# Nanobody variants against a NifB/NifX family protein

The target is a NifB/NifX family molybdenum-iron cluster-binding protein from uncultured Cohaesibacter sp.

Target sequence, possibly a single domain: MKIAISTTGNDLSAPVEPKFGRTPYFLIFDTETNTFELIENTMREATGGAGIKAAETIVKRKAQCVITGDCGPKALHALKRSGIKILSAKDVLVSEAIDLCHSNALIEL

Starting nanobody, numbered sequentially like the target: DVQLVESGGGLVQPGGSLRLSCAASESIVRTNDMAWYRQGPGEQRELVAVIKVNGIQMYADSVKGRFTISRDNAKNMVYLLMSNLRPEDTAVYYCNRLGKDPWGQGTQVTVSS

Modelled complex:
């Protein structure tokens, strides 16, 4: 399963980004291979629809789950319509969010 | 005070192998997620591999299948076995407690024909 995590930095020690659409990066973690890849959110500076465009990026990368601090209503609707689960993780590092996800400790939005 | 000393770097031809070692001054390897990072010329430091306290290993997609992180808790050592090396693997390699201070001096790996 591929999990997309909104983050402010380029490694697992970076914090989870509180705002989905404006996050500088998504970290794509593959739970089957235990591999990670960092991707830049090139649409974070869009004058409108940044959340929708970020959601399109996640769909294109075939992630089945998103971990973020929060998610605006339009982006949330777009992700849910695409069958993507959205989990909230606040005030934690990416590495901690992955651990919490494995233990089913994250709240679904 | 925690000290981390990396060693085992050197000059190697493409396709070659190296084994990096990291000695910790205290009994921190058993109780911390440990990682290898690398920093190439003019680049930001990037995470390469993690070994979690529970033994799960995680890798950057770019090194999966070529690099293996391991540890010896009794000796407070972390290792990175690198095989099938490529010129893009050229960097200073650091071991670290997943992004926490302090950092060691690192060990240089140069892959060149």
């Amino acid at each position: 399963m591929k999990i997309a995590i909104s983050t402010t930095g380029n490694d697992l020690s970076a914090p989870v980004e509180p705002k989905f659409g404006r996050t500088p990066y998504f970290l794509i973690f593959d739970t089957e291979t235990n591999t990670f890849e960092l991707i830049e959110n090139t649409m974070r500076e869009a004058t409108g629809g940044a959340g929708i465009k970020a959601a399109e990026t996640i769909v294109k990368r075939k992630a089945q789950c998103v971990i973020t601090g929060d998610c605006g209503p339009k982006a949330l609707h777009a992700l849910k319509r695409s069958g993507i689960k959205i989990l909230s993780a606040k005030d934690v590092l990416v590495s901690e969010a992955i651990d919490l996800c494995h233990s089913n400790a994250l709240i679904e939005l | 005070d925690v000290q981390l000393v990396e060693s085992g770097g050197g000059l190697v031809q493409p396709g070659g192998s190296l084994r990096l070692s990291c000695a910790a001054s205290e009994s921190i390897v058993r109780t911390n997620d440990m990682a290898w990072y690398r920093q190439g010329p003019g680049e930001q430091r990037e995470l390469v591999a993690v070994i979690k306290v529970n033994g799960i290993q995680m890798y950057a997609d770019s090194v999966k299948g070529r690099f293996t992180i391991s540890r010896d808790n009794a000796k407070n050592m972390v290792y990175l076995l690198m095989s099938n090396l490529r010129p893009e693997d050229t960097a200073v390699y650091y071991c670290n407690r997943l992004g926490k201070d302090p950092w060691g001096q690192g060990t240089q790996v140069t892959v060149s024909s």

All structures and binding effects here are computational predictions, and none was measured experimentally.

## CDR2 and CDR3

The first variant combines Lys52Asp and Leu98Val. The binder's Lys52, in CDR2, forms a salt bridge with target Asp99, while its Leu98, in CDR3, grazes target Leu12, Ser13 and Ser95. The predicted effect on binding is strongly detrimental, and no reliable complex emerges. Placing an aspartate opposite Asp99 plausibly turns attraction into repulsion, although the two changes are not separated.

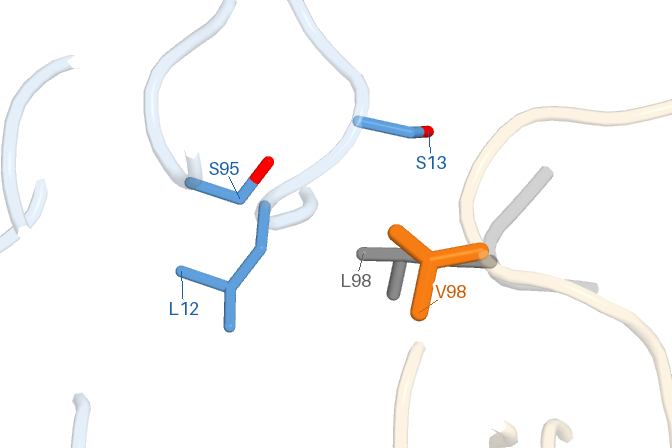
Leu98Val is overlaid on the starting pose near target Leu12, Ser13 and Ser95, with the old side chain gray, the new one orange and target residues blue. The close-ups each come from a single predicted structure, whose polar contacts are dashed; the text counts only contacts that most of the models share.

Tyr59Asp is paired with Leu98Asn. The binder's Tyr59, in CDR2, makes backbone hydrogen bonds with the target strand at Asn34 and Phe36. This variant is predicted to fall far short of the starting design, again without a dependable pose. Aspartate favors extended strands poorly and may disturb that pairing, but the polar replacement for Leu98 could also be responsible.

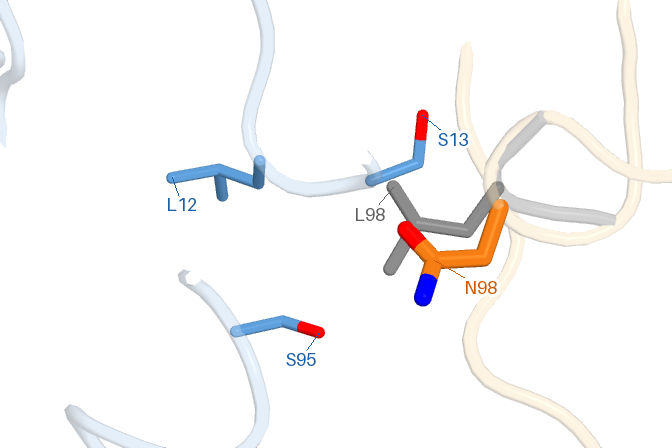
Leu98Asn is overlaid on the starting pose beside target Leu12, Ser13 and Ser95.

Gln57Pro and Tyr59Ile alter the same CDR2 stretch, where Gln57 only brushes target Asn34. The expected effect on affinity is beneficial, and this variant becomes the working design. Pro57 rests against Asn34, and Ile59 keeps the backbone pairing. The binder's Val50 and Met58 now meet target Leu12, and Met58 also reaches target Ile98. Rigid proline and strand-favoring isoleucine may together hold this segment in a better-fitting shape.

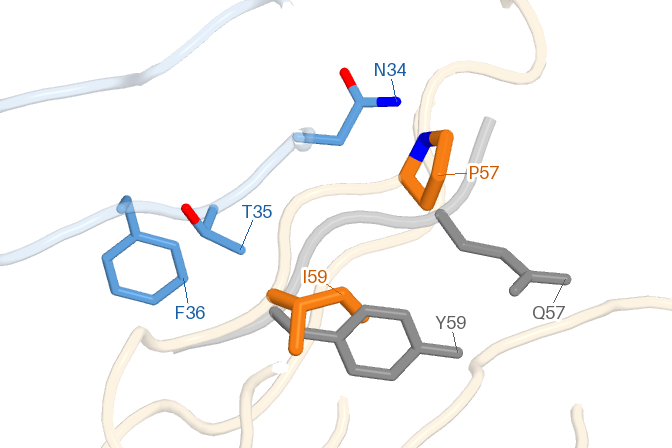
Tyr59Ile and Gln57Pro are shown with target Asn34, Thr35 and Phe36.

## CDR1 and CDR3

Asp33Leu accompanies Leu98Val. The binder's Asp33, in CDR1, lies near the like-charged target Asp99, and its Leu98 now leans on target Leu12. The computed effect on binding is unfavorable. Leu33 hardly reaches target Ser95, while Val98 contacts Leu12 and Ser13 and makes a backbone hydrogen bond to Ser13. Pro57 loses its packing with Asn34, a loss that may outweigh the charge relief and added contacts.

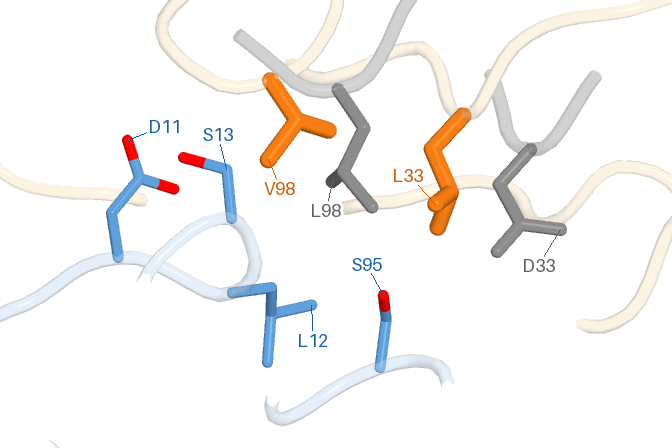
Leu98Val and Asp33Leu are shown with target Asp11, Leu12, Ser13 and Ser95.

## The strand pairing and the Asp99 salt bridge

Pro57Leu and Ile59Tyr replace the proline against target Asn34 and the isoleucine paired with the target strand. In prediction, the variant underperforms the working design. Tyr59 retains the backbone bonds, but Leu57 only skims Asn34, and Val50 and Met58 lose target Leu12. Despite a new backbone hydrogen bond from binder Arg45 to target Asn10, the fit appears looser.

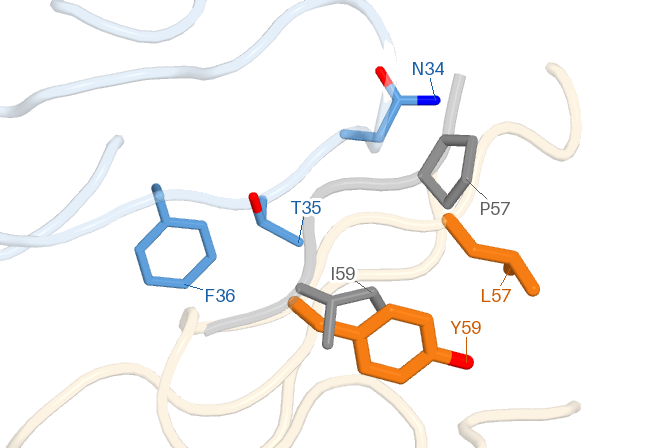
Ile59Tyr and Pro57Leu are shown along target Asn34, Thr35 and Phe36.

Ile59Trp and Leu98Trp put the largest side chain at the strand pairing and at the binder's contact with target Leu12. Predicted affinity suffers greatly, and the complex cannot be modelled with confidence. Crowding is a reasonable guess, though it could arise at either site.

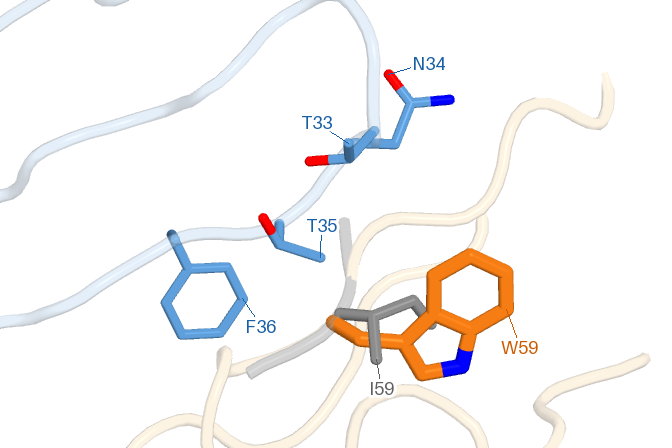
Ile59Trp is shown with target Thr33, Asn34, Thr35 and Phe36.

Lys52His alone replaces the binder's salt-bridge partner for target Asp99. Its predicted effect on binding is severely detrimental. His52 scarcely reaches Asp99, and Pro57 also loses its hold on target Asn34. Histidine is shorter than lysine and mostly uncharged at neutral pH, so this isolated change suggests that the position needs reach and positive charge.

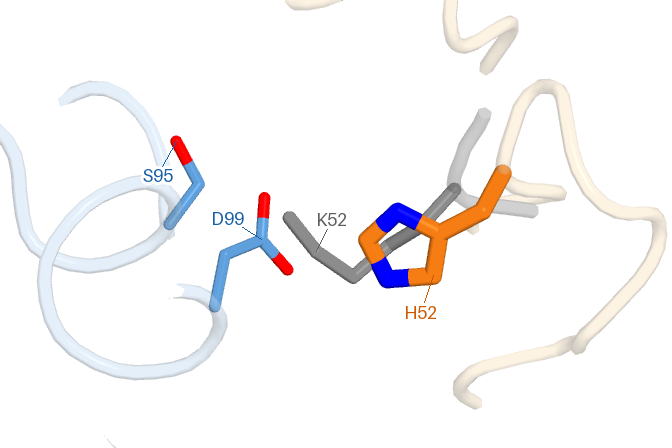
Lys52His is shown with target Ser95 and Asp99.

Lys52Asn is combined with Leu98Tyr, changing the binder's contacts with target Asp99 and Leu12, respectively. The variant is computed to trail the working design by a wide margin, with no credible bound arrangement. Asparagine cannot form the salt bridge, consistent with the other losses at position 52, and the bulky tyrosine may add a separate penalty.

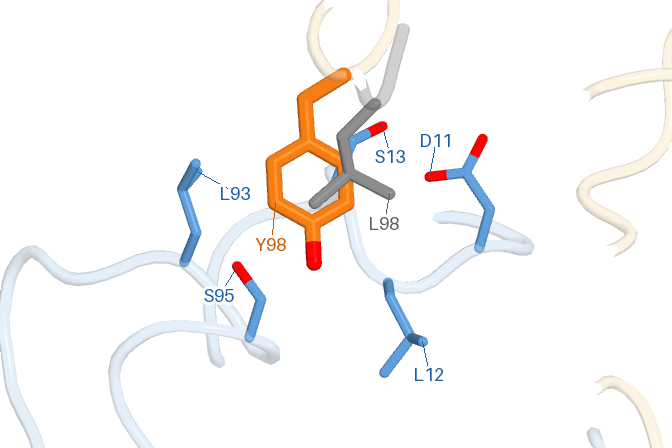
Leu98Tyr is shown with target Asp11, Leu12, Ser13, Leu93 and Ser95.

Pro57Ile and Ile59Tyr revisit the binder residues lying along target Asn34 and Phe36. The expected effect on affinity is adverse. Tyr59 preserves the backbone pairing and binder Asn54 gains a hydrogen bond to target Asp99, but Ile57 makes only glancing contact with Asn34. As with leucine, a larger hydrophobe does not seem to reproduce proline's fit, although the returning tyrosine confounds both comparisons.

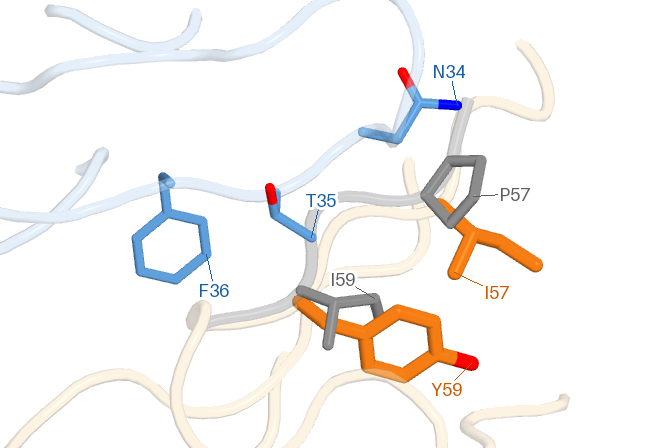
Ile59Tyr and Pro57Ile are shown beside target Asn34, Thr35 and Phe36.

## The surface around target Phe29 and Asn34

Asn54Ser and Ile56Leu both lie in CDR2. Asn54 lightly touches target Asp99 and His102, and Ile56 is similarly marginal against target Phe29, Asn34 and His102. The predicted effect on binding is favorable, and both changes enter the working design. Ser54 has no persistent target contact, whereas Leu56 settles against Phe29. Leucine branches farther from the backbone and may reach the ring more easily, but serine could also help by shaping the loop.

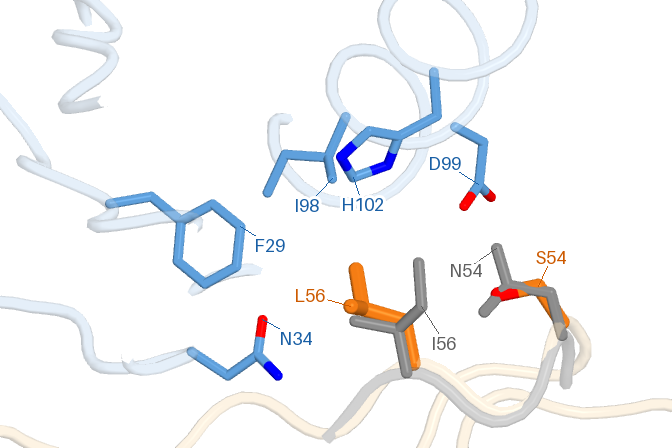
Ile56Leu and Asn54Ser are shown with target Phe29, Asn34, Ile98, Asp99 and His102.

Asp33Asn neutralizes the binder's charge near target Asp99, while Pro57Glu replaces the ring against target Asn34. The pair is predicted to underperform the working design. Asn33 makes no lasting contact, and Glu57 only grazes Asn34. Leu56 loses target Phe29 and Met58 loses target Ile98, which fits the idea that proline organizes its neighbors.

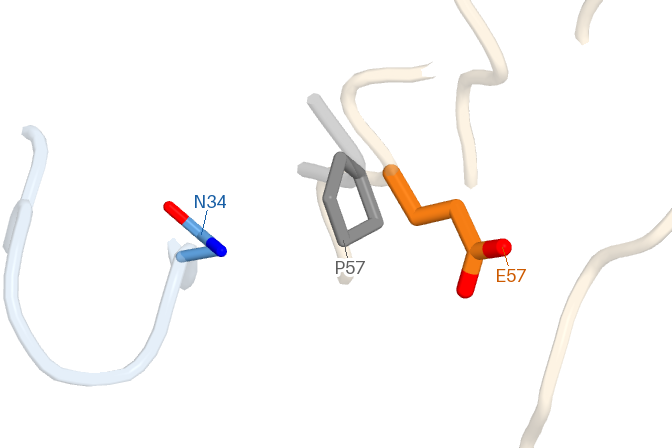
Pro57Glu is shown next to target Asn34.

Met58Ile changes the CDR2 residue that spans target Leu12, Phe29, Phe36 and Ile98. Essentially no effect on affinity is expected, and Met58 stays. Ile58 keeps these partners except Ile98. The binder's Leu56 shifts from Phe29 to Asn34, Pro57 loses Asn34, and Lys52 loses a hydrogen bond to the target Ser95 backbone. New framework contacts, Leu47 with target Asp11 and Asp61 with target Glu37, may compensate.

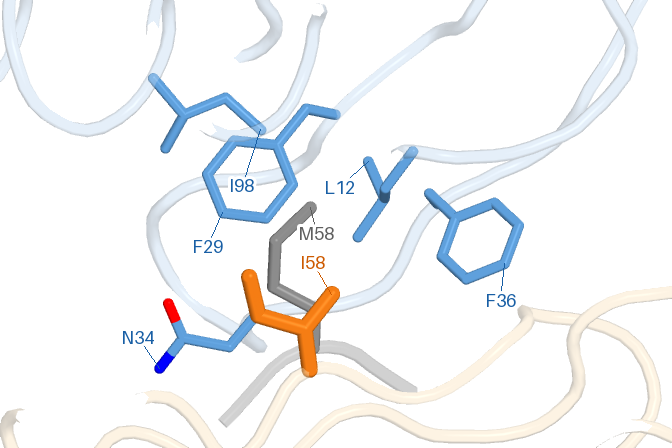
Met58Ile is shown among target Leu12, Phe29, Asn34, Phe36 and Ile98.

## Target Leu12 and the adjoining hydrophobic patch

Pro57Ile is paired with Leu98Phe, replacing binder residues that contact target Asn34 and Leu12, respectively. The computed effect on binding is highly unfavorable. Ile57 again makes little contact with Asn34. Phe98 spreads across Leu12, Ser13 and Ser95, yet binder Tyr37 loses its packing with target Asp11 and Val50 loses Leu12. The ring may wedge this region apart, though its effect is not isolated.

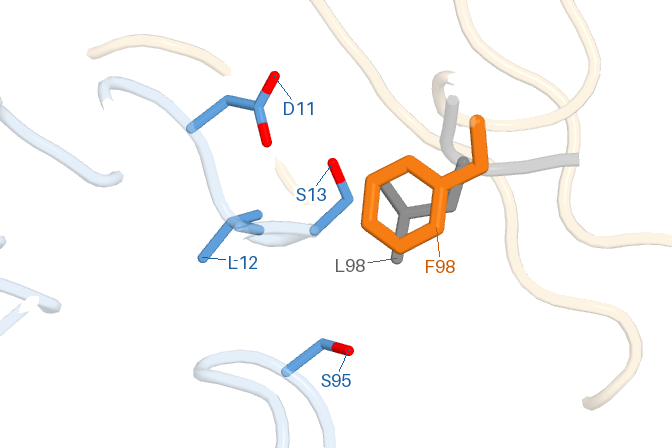
Leu98Phe is shown with target Asp11, Leu12, Ser13 and Ser95.

Val50Thr changes only the CDR2 valine that sits against target Leu12. The variant is predicted to lag far behind the working design and yields no trustworthy pose. Threonine has nearly valine's shape but carries a hydroxyl in place of a methyl group. The likely cost is burying that polar group against a hydrophobic partner.

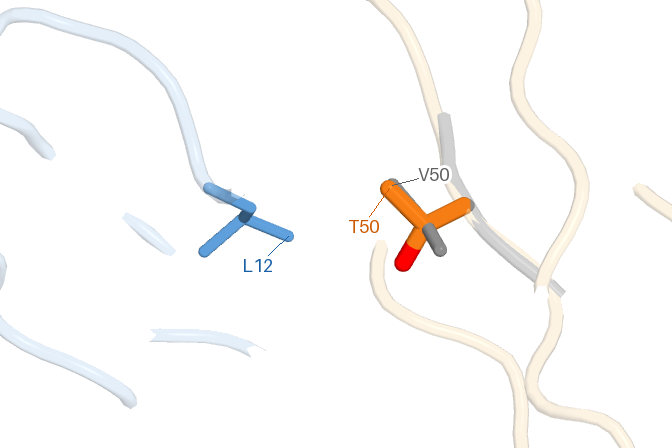
Val50Thr is overlaid on the working design's pose beside target Leu12.

Met58Ile returns with Asp101Lys. The binder's Met58 covers the patch from target Leu12 to Ile98, whereas its Asp101, in CDR3, has no stable target contact. Expected affinity is about unchanged, and neither change is kept. Ile58 again misses Ile98, Leu56 and Pro57 lose their packing, and binder Leu98 gains target Ser13. Lys101 finds no partner, which probably explains the resemblance to Met58Ile alone.

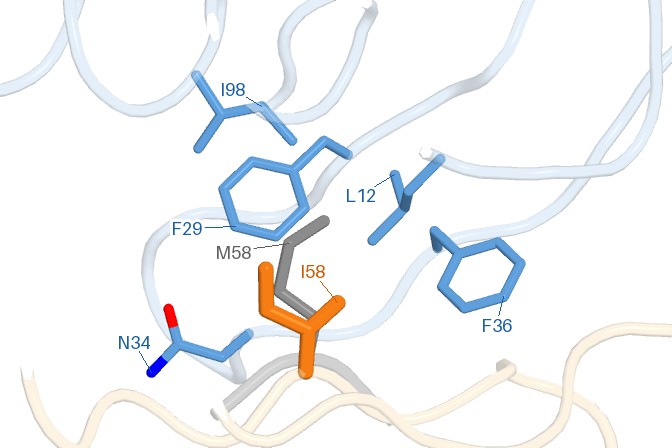
Met58Ile is shown with target Leu12, Phe29, Asn34, Phe36 and Ile98.

Leu56Phe enlarges the binder side chain resting on target Phe29. Its predicted effect on binding is detrimental. Phe56 reaches Phe29, Asn34 and His102, and binder Leu47 gains target Asp11. However, Pro57 loses Asn34 and Lys52 loses its bond to the Ser95 backbone. The ring may displace its neighbors, but Met58Ile tolerates the same losses, so the contacts do not fully explain the result.

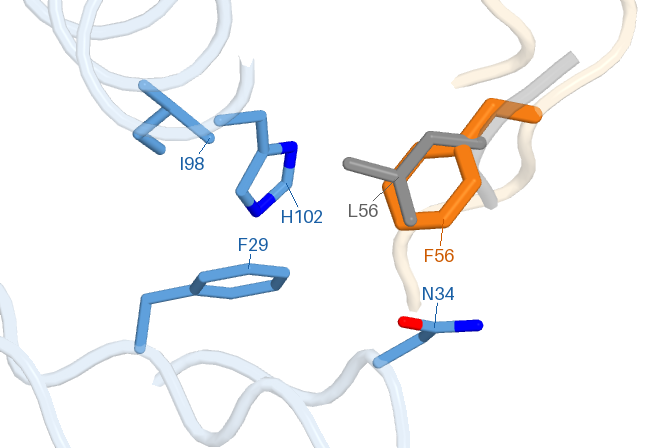
Leu56Phe is shown with target Phe29, Asn34, Ile98 and His102.

Leu98Ala trims the CDR3 side chain that contacts target Leu12. The variant is predicted to outperform the working design and replaces it. Ala98 makes backbone-to-backbone hydrogen bonds with target Leu12 and Ser13. Binder Tyr37 moves from target Asp11 to Asn10, and Arg45 gains a backbone hydrogen bond to Asn10, while Met58 gives up Leu12. Removing bulk apparently lets the two main chains approach closely enough to pair.

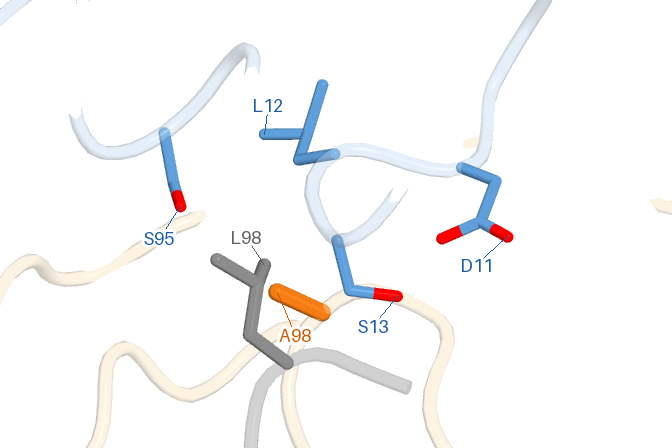
Leu98Ala is shown with target Asp11, Leu12, Ser13 and Ser95.

## The complex as a whole

The best design carries Asn54Ser, Ile56Leu, Gln57Pro, Tyr59Ile and Leu98Ala. Its interface is modelled with confidence, and it is predicted to bind far better than the starting nanobody.

Final sequence: DVQLVESGGGLVQPGGSLRLSCAASESIVRTNDMAWYRQGPGEQRELVAVIKVSGLPMIADSVKGRFTISRDNAKNMVYLLMSNLRPEDTAVYYCNRAGKDPWGQGTQVTVSS

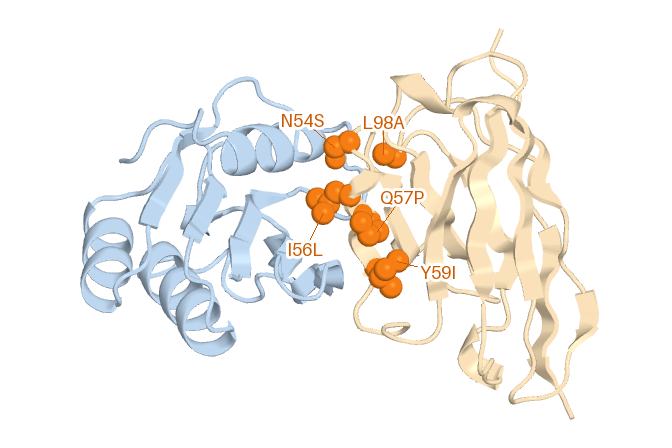
The final complex is shown with the target pale blue, the binder pale orange and the side chains that differ from the start as orange spheres.

The predictions favor a binder that pairs its backbone with the target at two sites. Binder Ile59 and Asp61 follow the target strand at Asn34 and Phe36, with Pro57 and Ile59 preferred as a combination. At target Leu12 and Ser13, a small alanine at binder position 98 permits the second pairing, while framework Tyr37 and Arg45 hold nearby target Asn10.

Between these sites, the predictions favor aliphatic side chains on target Leu12, Phe29, Phe36 and Ile98, supplied by binder Leu47, Val50, Leu56 and methionine or isoleucine at 58. Target Asp99 calls for a long, positive partner, here Lys52.

The clearest changes to avoid are loss of that lysine, a polar group at binder position 50 and an aromatic ring at 56. Aromatics at 98 and replacements for Pro57 also fare poorly in prediction, though always alongside other changes. Variants that remove binder Asp33 show no predicted benefit despite its proximity to target Asp99, but that change is never tested alone.